# Shaping an antibody interface against CopZ

The target is the copper resistance protein CopZ from Actinomycetota: MQERFEVPDVSCEHCKSAIEGALRPLAGVQSALVDVDGKTTIVDYDENVIDRGAIAAVIEEEGYPVST

The starting binder is an antibody Fv: VH: EVQLVESGAEVKKPGASVKVSCKASGYDFTAGSFHWVRQAPGQRLEWMGWIGRVSGATKYSQKFQDRVTITRDTSASTAYMELSSLRSEDTAIYYCARGFFLVPSGGRLYIIHAIDYWGQGTLVTVSS VL: QSALTQPASVSGSPGQSITISCTGTSSDVGSFDYLSWFQQHPGKAPKLMLYDVSNRPSGVSSRFSGSKSGNTASLTISGLQAEDEADYYCSSITSDKKAVFGGGTKLTVL

Predicted structure:
């Protein structure tokens, strides 16, 4: 399953590295890519292992609020 | 078994700084974040700040933001809180506590969005 | 003044049920995002009793239960025992990672 997360506070490559580094090791996350200019994170994940809410919570735990 | 072991009690003069350590064991250190909470004698719990589990992002209480620094050392499995410009009102027990914890269970990954384990507390006494 | 309001004290006799309330006074905490209850015995660190309003961690007695209605959450202790005498705190974690604690409730077992 692929989903797009709006992350308006992403502004730099450090932000990108932090978010990708927090998501990629998670069970159920197949890939994560931050677009700094687009202020988004695109995540491929197995919804039987991890849900959308948990992915959003991980991004927010790194200090980057997720817009609904 | 999850344990958070804090450094020993401190006696300080006004104007000094204190740095309290919190060594974690029994879990993957990067699976949880940390909060620092203090409790003055006979008083309520008072939140001081938080550090995230991976990037080292921090958030501080507005009351403490000019004097508190929260850090961590992943290689030592240890979180730290430093409070500067100490006053007599800073006499309190300082707790580290784990928050936001990733739990694998039944083939799924769950999140506990709670402060779930606390250190034993570090008494910091500030007196002239 | 706390954004989470608790009674200062409650009391009960062994075997009775008691309830401790926690009322949110702002929109950030009135929805009870990640509301928890902690038990604290004198000289001890707080212990998590309930999280997400009603979930018990492993090792917490089923005598402890939680609920909410509107902007008030409740901790209920059934079959009250002497060791339940302690201070009880509710807590919420806001969206910007701040933890908010209620003022605490002293439970006395008579």
């Amino acid at each position: 399953m692929q989903e797009r997360f709006e992350v308006p506070d992403v502004s730099c490559e450090h932000c990108k590295s932090a978010i990708e580094g927090a998501l990629r090791p998670l069970a159920g996350v197949q890939s994560a890519l931050v677009d700094v200019d687009g202020k988004t994170t695109i995540v491929d994940y197995d919804e039987n292992v991890i849900d959308r809410g948990a992915i959003a919570a991980v991004i927010e735990e790194e200090g980057y609020p997720v817009s609904t | 078994e999850v344990q958070l072991v804090e450094s020993g009690a401190e006696v300080k003069k006004p104007g000094a700084s204190v740095k309290v350590s919190c060594k974690a064991s029994g879990y993957d250190f990067t699976a949880g974040s940390f909060h620092w909470v203090r409790q003055a004698p006979g008083q309520r719990l008072e939140w001081m700040g938080w550090i995230g589990r991976v990037s080292g992002a921090t958030k501080y209480s507005q009351k403490f933001q000019d004097r508190v620094t929260i850090t961590r050392d992943t290689s030592a499995s240890t979180a730290y809180m430093e409070l500067s410009s100490l006053r007599s009102e800073d006499t309190a027990i300082y707790y580290c506590a784990r928050g936001f914890f990733l739990v694998p269970s039944g083939g799924r990954l769950y999140i506990i969005h709670a402060i779930d384990y606390w250190g034993q507390g570090t008494l910091v006494t500030v007196s002239s | 003044q706390s954004a989470l309001t608790q009674p200062a004290s409650v009391s009960g006799s062994p075997g009775q049920s008691i309830t401790i309330s926690c009322t949110g006074t702002s929109s950030d905490v009135g929805s009870f995002d990640y509301l928890s209850w902690f038990q604290q015995h004198p000289g001890k660190a707080p212990k998590l009793m309930l999280y997400d309003v009603s979930n018990r961690p492993s090792g917490v007695s089923s005598r402890f239960s939680g609920s909410k209605s509107g902007n008030t959450a409740s901790l209920t202790i059934s079959g009250l025992q002497a060791e339940d005498e302690a201070d009880y705190y509710c807590s919420s974690i806001t969206s910007d990672k701040k933890a908010v604690f209620g003022g605490g409730t002293k439970l006395t077992v008579l």

Binder residues are marked HC (heavy chain) or LC (light chain), and unmarked residues belong to the target. Numbering runs sequentially along each chain. The starting site covers a helical stretch from Ala54 to Glu62 and neighboring loops around Leu26 and from Glu47 to Asp51.

Every structure and binding outcome here comes from prediction rather than measurement. Each step mutates the template, meaning the best design so far, and is judged against it.

## Around the Ala54–Glu62 helix

What does LC K97N do in CDR-L3? Predicted affinity decreases sharply. LC Lys97 forms a salt bridge with Glu61, whereas the variant has no reliable bound structure. Asparagine is shorter and uncharged, so it probably can neither reach the carboxylate nor offset its charge. The template keeps lysine.

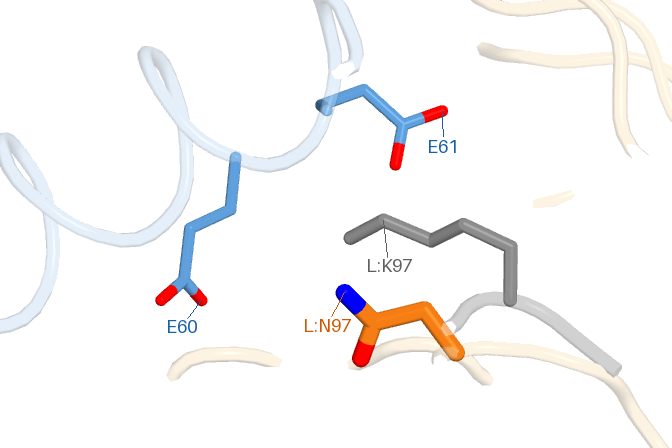
LC K97N is overlaid on the template's pose near Glu60 and Glu61, with the old side chain gray, the new one orange and target residues blue. Throughout, dashed lines are the polar contacts of just the one model drawn; the discussion ignores those that don't recur across predictions.

How does HC I111W fare in CDR-H3? It is predicted to diminish binding greatly and is set aside. HC Ile111 rests against Ala54, and with tryptophan the Fv cannot be placed with confidence. Alanine lets a partner sit close to the helix, which may leave too little room for an indole.

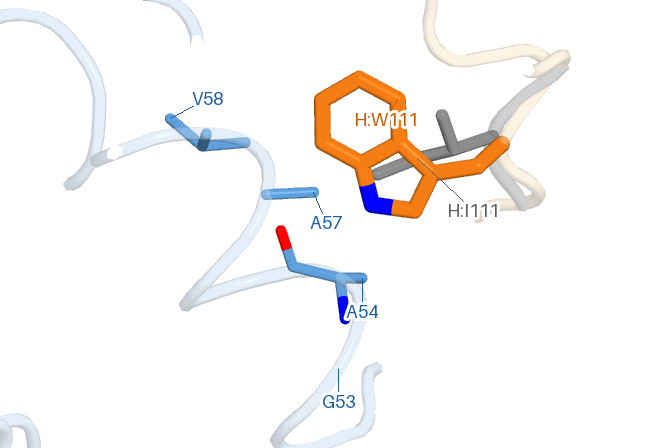
HC I111W is shown with Gly53, Ala54, Ala57 and Val58.

What follows from HC F100D, in the same loop? Predicted affinity decreases steeply, so phenylalanine stays. The ring of HC Phe100 lies across Ala57, Val58 and Glu61, while the aspartate variant finds no dependable pose. The mutation likely strips cover from a nonpolar patch and brings a negative charge close to Glu61.

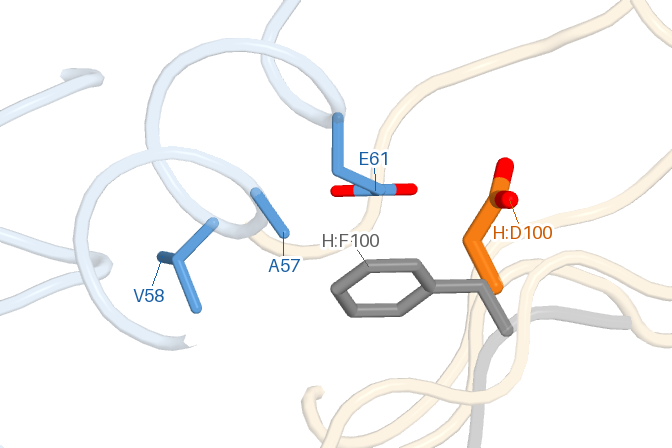
HC F100D is shown with Ala57, Val58 and Glu61.

## CDR-H2 at Glu62

What is the effect of HC S55H? It is predicted to diminish binding, and the template stands. HC Ser55 hydrogen-bonds to Glu62 through both backbone and side-chain interactions. Histidine can also donate a hydrogen bond, but the variant's placement is uncertain, perhaps because a ring cannot match the short reach of a hydroxyl.

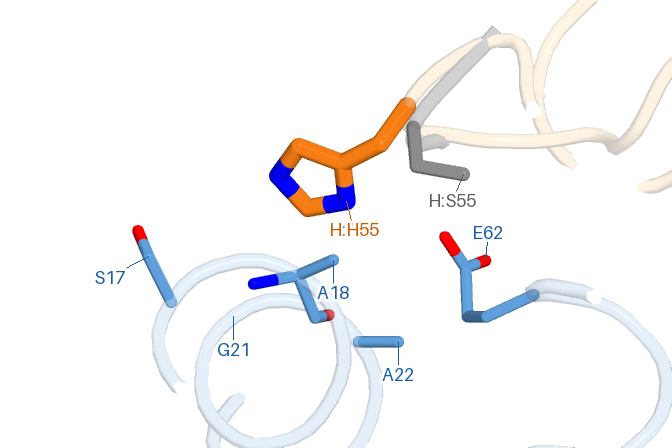
HC S55H is shown with Ala18, Gly21, Ala22 and Glu62.

What happens with HC V54F/L102I, which alters CDR-H2 and CDR-H3 together? Predicted affinity increases, and the pair enters the template. HC Val54 packs only against Glu62, but HC Phe54 also spreads over Ala18, Gly21 and Ala22, small residues that leave a shallow helical face suited to a ring. HC Ile102 just grazes Leu26 and Val58, as leucine did.

Elsewhere, HC Leu109 picks up Ala27, and the LC Lys97 salt bridge moves from Glu61 to Glu60. The ring's wider footprint is a plausible cause of the gain, though this step cannot separate the two mutations.

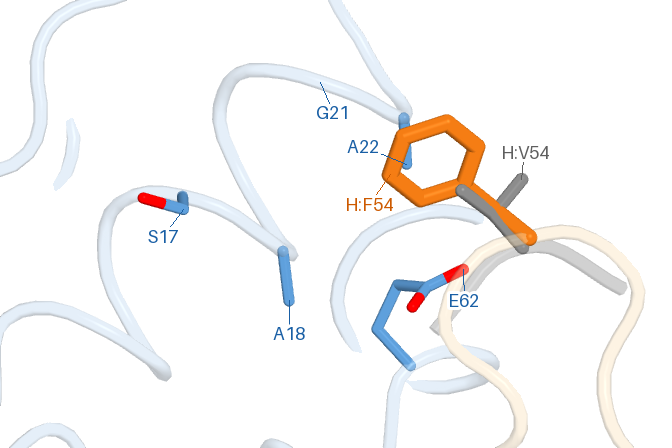
HC V54F is shown with Ala18, Gly21, Ala22 and Glu62.

## The target's loops and acidic edge

Where does HC L109F, in CDR-H3, leave the design? Predicted affinity decreases heavily, and leucine is retained. HC Leu109 nestles against Leu26 and Ala27 while its backbone hydrogen-bonds to the backbone of Val49. Phenylalanine yields no trustworthy complex, possibly because its broad, rigid ring pushes the two backbones apart.

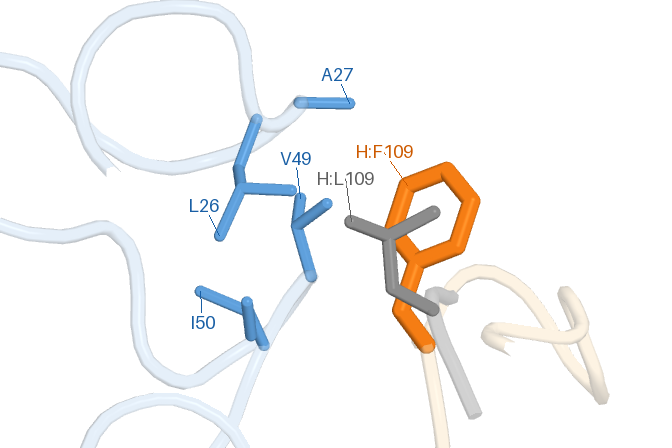
HC L109F is shown with Leu26, Ala27, Val49 and Ile50.

How does HC S55D compare with the template? It is predicted to diminish binding severely and is dropped. Serine's hydrogen bonds to Glu62 give way to an unresolved binding mode. Aspartate normally has no side-chain hydrogen to donate and would repel the glutamate. Together with the histidine result, this suggests a need for a small, neutral donor.

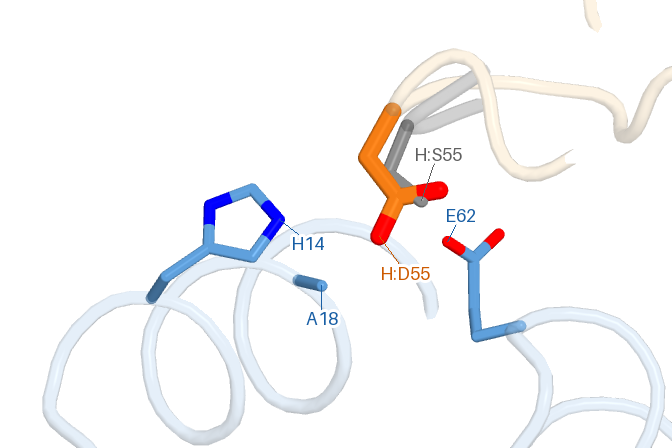
HC S55D is overlaid on the template's pose near His14, Ala18 and Glu62.

What comes of HC R108N in CDR-H3? Predicted affinity decreases by a wide margin, so arginine remains. HC Arg108 hydrogen-bonds to the backbone of Glu47 and Asn48 and lies along Asn48 and Val49. The variant has no well-defined pose. Asparagine is polar too, but probably lacks the length to reach those carbonyls, and it brings no positive charge to this acidic loop.

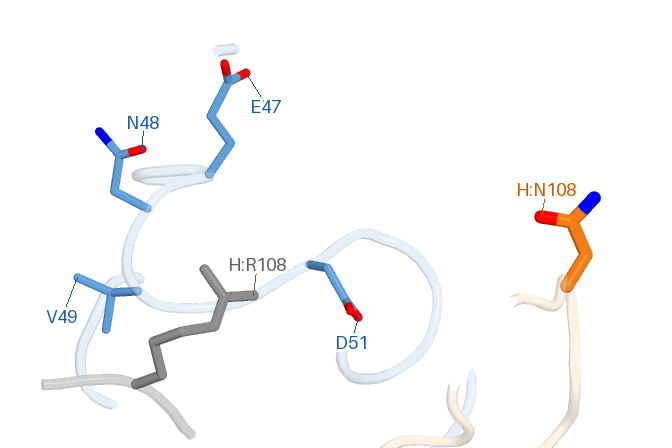
HC R108N is overlaid on the template's pose near Glu47, Asn48, Val49 and Asp51.

## Beside Glu61 and Glu62

How does the design respond to HC S33R in CDR-H1? The mutation is predicted to diminish binding drastically and is discarded. HC Ser33, hydrogen-bonded to Glu61 at the start, only brushes it in the current template. Arginine could in principle pair with the glutamate, yet no convincing complex emerges. The contacts alone do not explain this, though crowding is possible.

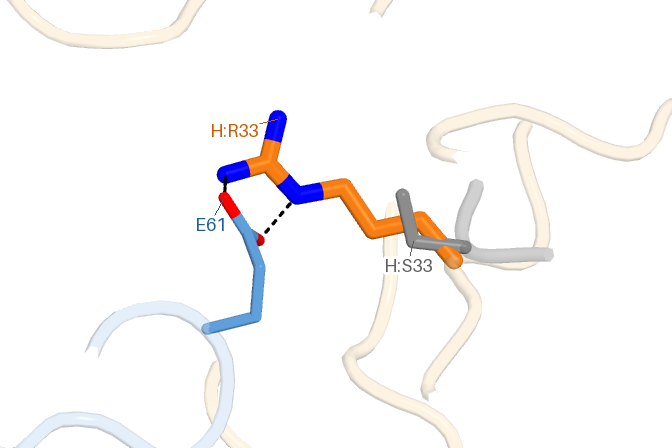
HC S33R is shown with Glu61.

What does HC G52S bring to CDR-H2? Predicted affinity increases, and serine joins the template. HC Gly52 makes only glancing contact with Glu61, whereas HC Ser52 sits against both glutamates and hydrogen-bonds to Glu62. A small hydroxyl seems to fill spare room while supplying the donor that a carboxylate needs.

The neighbors adjust as well. HC Phe54 trades its packing on Glu62 for a backbone hydrogen bond to it, and LC Lys97 gives up its Glu60 salt bridge to lie against Glu61.

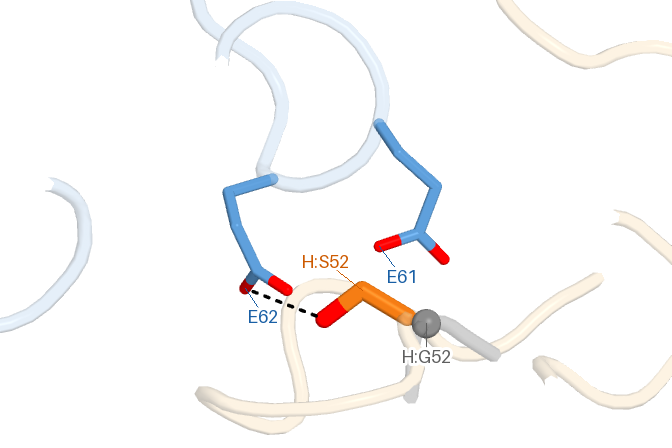
HC G52S is shown with Glu61 and Glu62.

## The Ala18–Ala22 face and the CDR-H3 contacts

What results from HC F54L/I111M? Predicted affinity decreases substantially, and neither mutation is kept. In the template, HC Phe54 covers Ala18, Gly21 and Ala22, and HC Ile111 meets Ala54 and Ala57. The variant cannot be positioned reliably. Both replacements remain hydrophobic, so shape may be the issue: leucine lacks a flat face, and methionine is longer and more flexible than isoleucine. Either or both could be responsible.

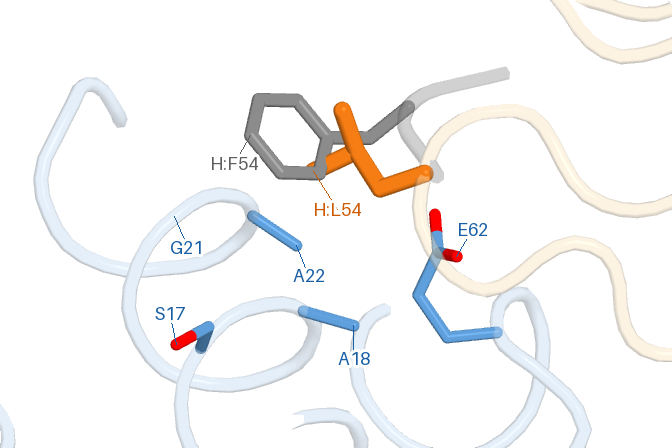
HC F54L is shown with Ala18, Gly21, Ala22 and Glu62.

What is the consequence of HC F54Y? It is predicted to boost binding and becomes part of the template. Like phenylalanine, HC Tyr54 lies over Ala18, Gly21 and Ala22 and keeps the backbone hydrogen bond to Glu62. These unchanged contacts do not account for the gain. The added hydroxyl may simply suit a ring edge that faces solvent.

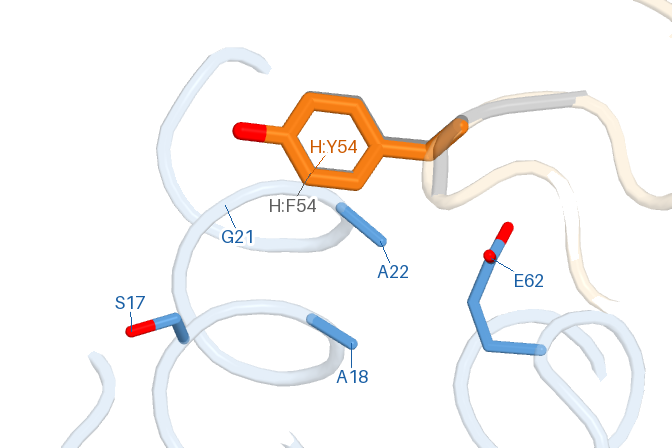
HC F54Y is shown with Ala18, Gly21, Ala22 and Glu62.

How does HC Y54A/R108L turn out? The pair is predicted to diminish binding considerably, leaving the template as it is. Alanine is too small to cover the face under HC Tyr54, and leucine's side chain cannot make the hydrogen bonds that HC Arg108 offers the Glu47 and Asn48 backbone. No credible pose remains. Both losses could contribute, in shares this step cannot tell apart.

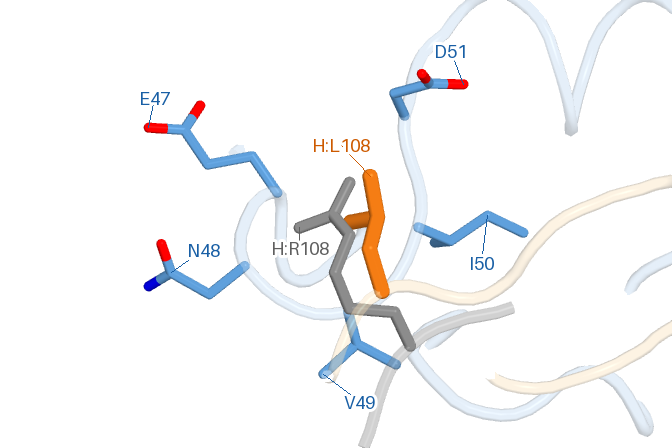
HC R108L is shown with Glu47, Asn48, Val49, Ile50 and Asp51.

What changes with HC L109I? Predicted affinity increases, so isoleucine is carried forward. HC Ile109 retains the Ala27 contact and the backbone hydrogen bond with Val49, but packs against Ile50 in place of Leu26. HC Arg108 meanwhile stops packing on Asn48.

Isoleucine has the same volume as leucine but branches nearer the backbone, which may steady an extended conformation and direct its bulk toward Ile50. Given the phenylalanine result, this spot appears to favor a well-shaped aliphatic group over a larger ring.

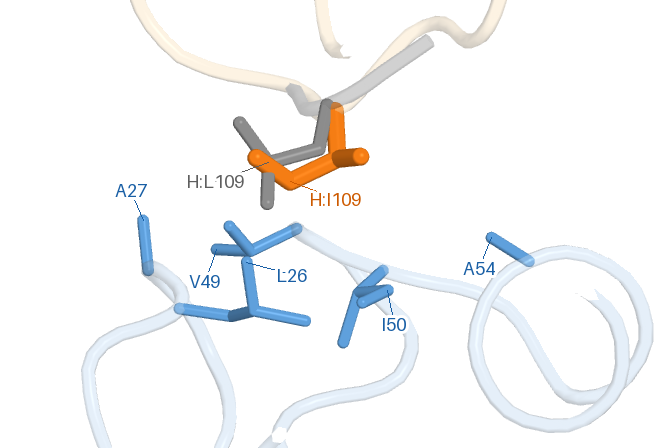
HC L109I is shown with Leu26, Ala27, Val49, Ile50 and Ala54.

What does HC F100H do to the complex? Predicted affinity decreases dramatically, and the template keeps phenylalanine. Its packing across Ala57, Val58 and Glu61 has no dependable counterpart in the variant. Histidine preserves a ring, but a smaller, more polar one. Since aspartate also fares poorly, the patch probably calls for broad nonpolar cover.

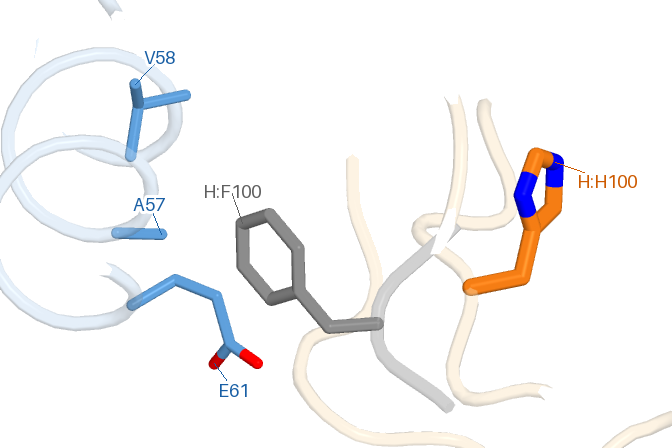
HC F100H is overlaid on the template's pose near Ala57, Val58 and Glu61.

What is the outcome of HC R53W/R108T, spanning CDR-H2 and CDR-H3? It is predicted to diminish binding strongly and is not adopted. In the template, HC Arg53 hydrogen-bonds to the Ala22 backbone. HC Arg108 bonds to the Glu47 and Asn48 backbone, packs on Val49 and forms a salt bridge with Asp51. The variant's pose is left in doubt. Removing two long, positive donors from an acidic target is a likely cause, though neither mutation is tested alone.

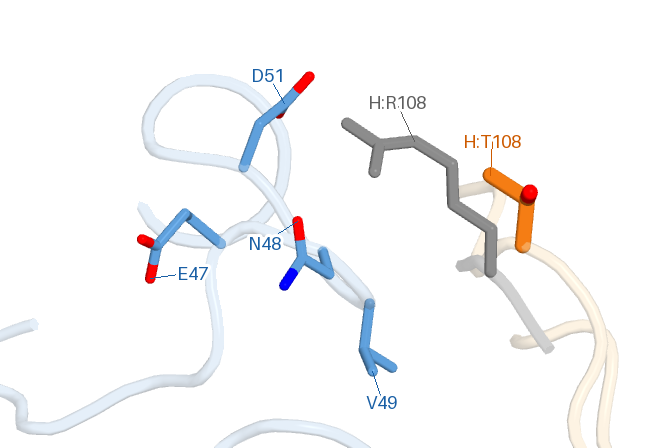
HC R108T is shown with Glu47, Asn48, Val49 and Asp51.

## What CopZ asks of a binder

The best design overall carries HC G52S/V54Y/L102I/L109I. Its interface is modelled with confidence, and its predicted affinity is far above that of the starting Fv.

Its sequence is: VH: EVQLVESGAEVKKPGASVKVSCKASGYDFTAGSFHWVRQAPGQRLEWMGWISRYSGATKYSQKFQDRVTITRDTSASTAYMELSSLRSEDTAIYYCARGFFIVPSGGRIYIIHAIDYWGQGTLVTVSS VL: QSALTQPASVSGSPGQSITISCTGTSSDVGSFDYLSWFQQHPGKAPKLMLYDVSNRPSGVSSRFSGSKSGNTASLTISGLQAEDEADYYCSSITSDKKAVFGGGTKLTVL

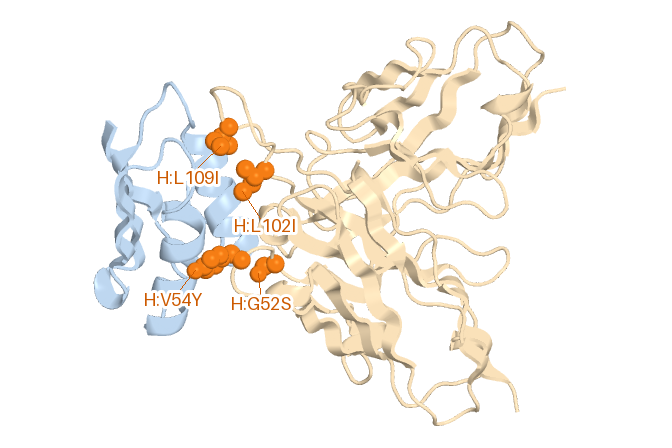
The whole final complex is shown with the target pale blue, the binder pale orange and the side chains that differ from the start as orange spheres.

At Glu61 and Glu62, the predictions favor compact hydrogen-bond donors with a positive charge nearby. HC Ser52 and HC Ser55 engage Glu62, along with the backbone of CDR-H2. HC Ser33 and HC Trp50 hydrogen-bond to Glu61, and LC Lys97 supplies its salt bridge.

On the helical faces, they favor flat rings: HC Tyr54 over Ala18, Gly21 and Ala22, and HC Phe100 over Ala57, Val58 and Glu61. Branched aliphatic residues suit the spots between, with HC Ile111 on Ala54 and HC Ile109 on Ala27 and Ile50, its backbone paired with Val49. The Glu47–Asp51 loop appears to need the reach and charge of HC Arg108. HC Arg53 at Ala22 and HC Ile102 at Leu26 complete the interface, although their individual worth is untested.

The predictions argue against acidic residues beside the glutamates, polar replacements for HC Phe100, and short, neutral substitutes for HC Arg108 or LC Lys97. They also disfavor extra bulk at HC positions 33, 55, 109 and 111, even when the new side chain's chemistry looks complementary.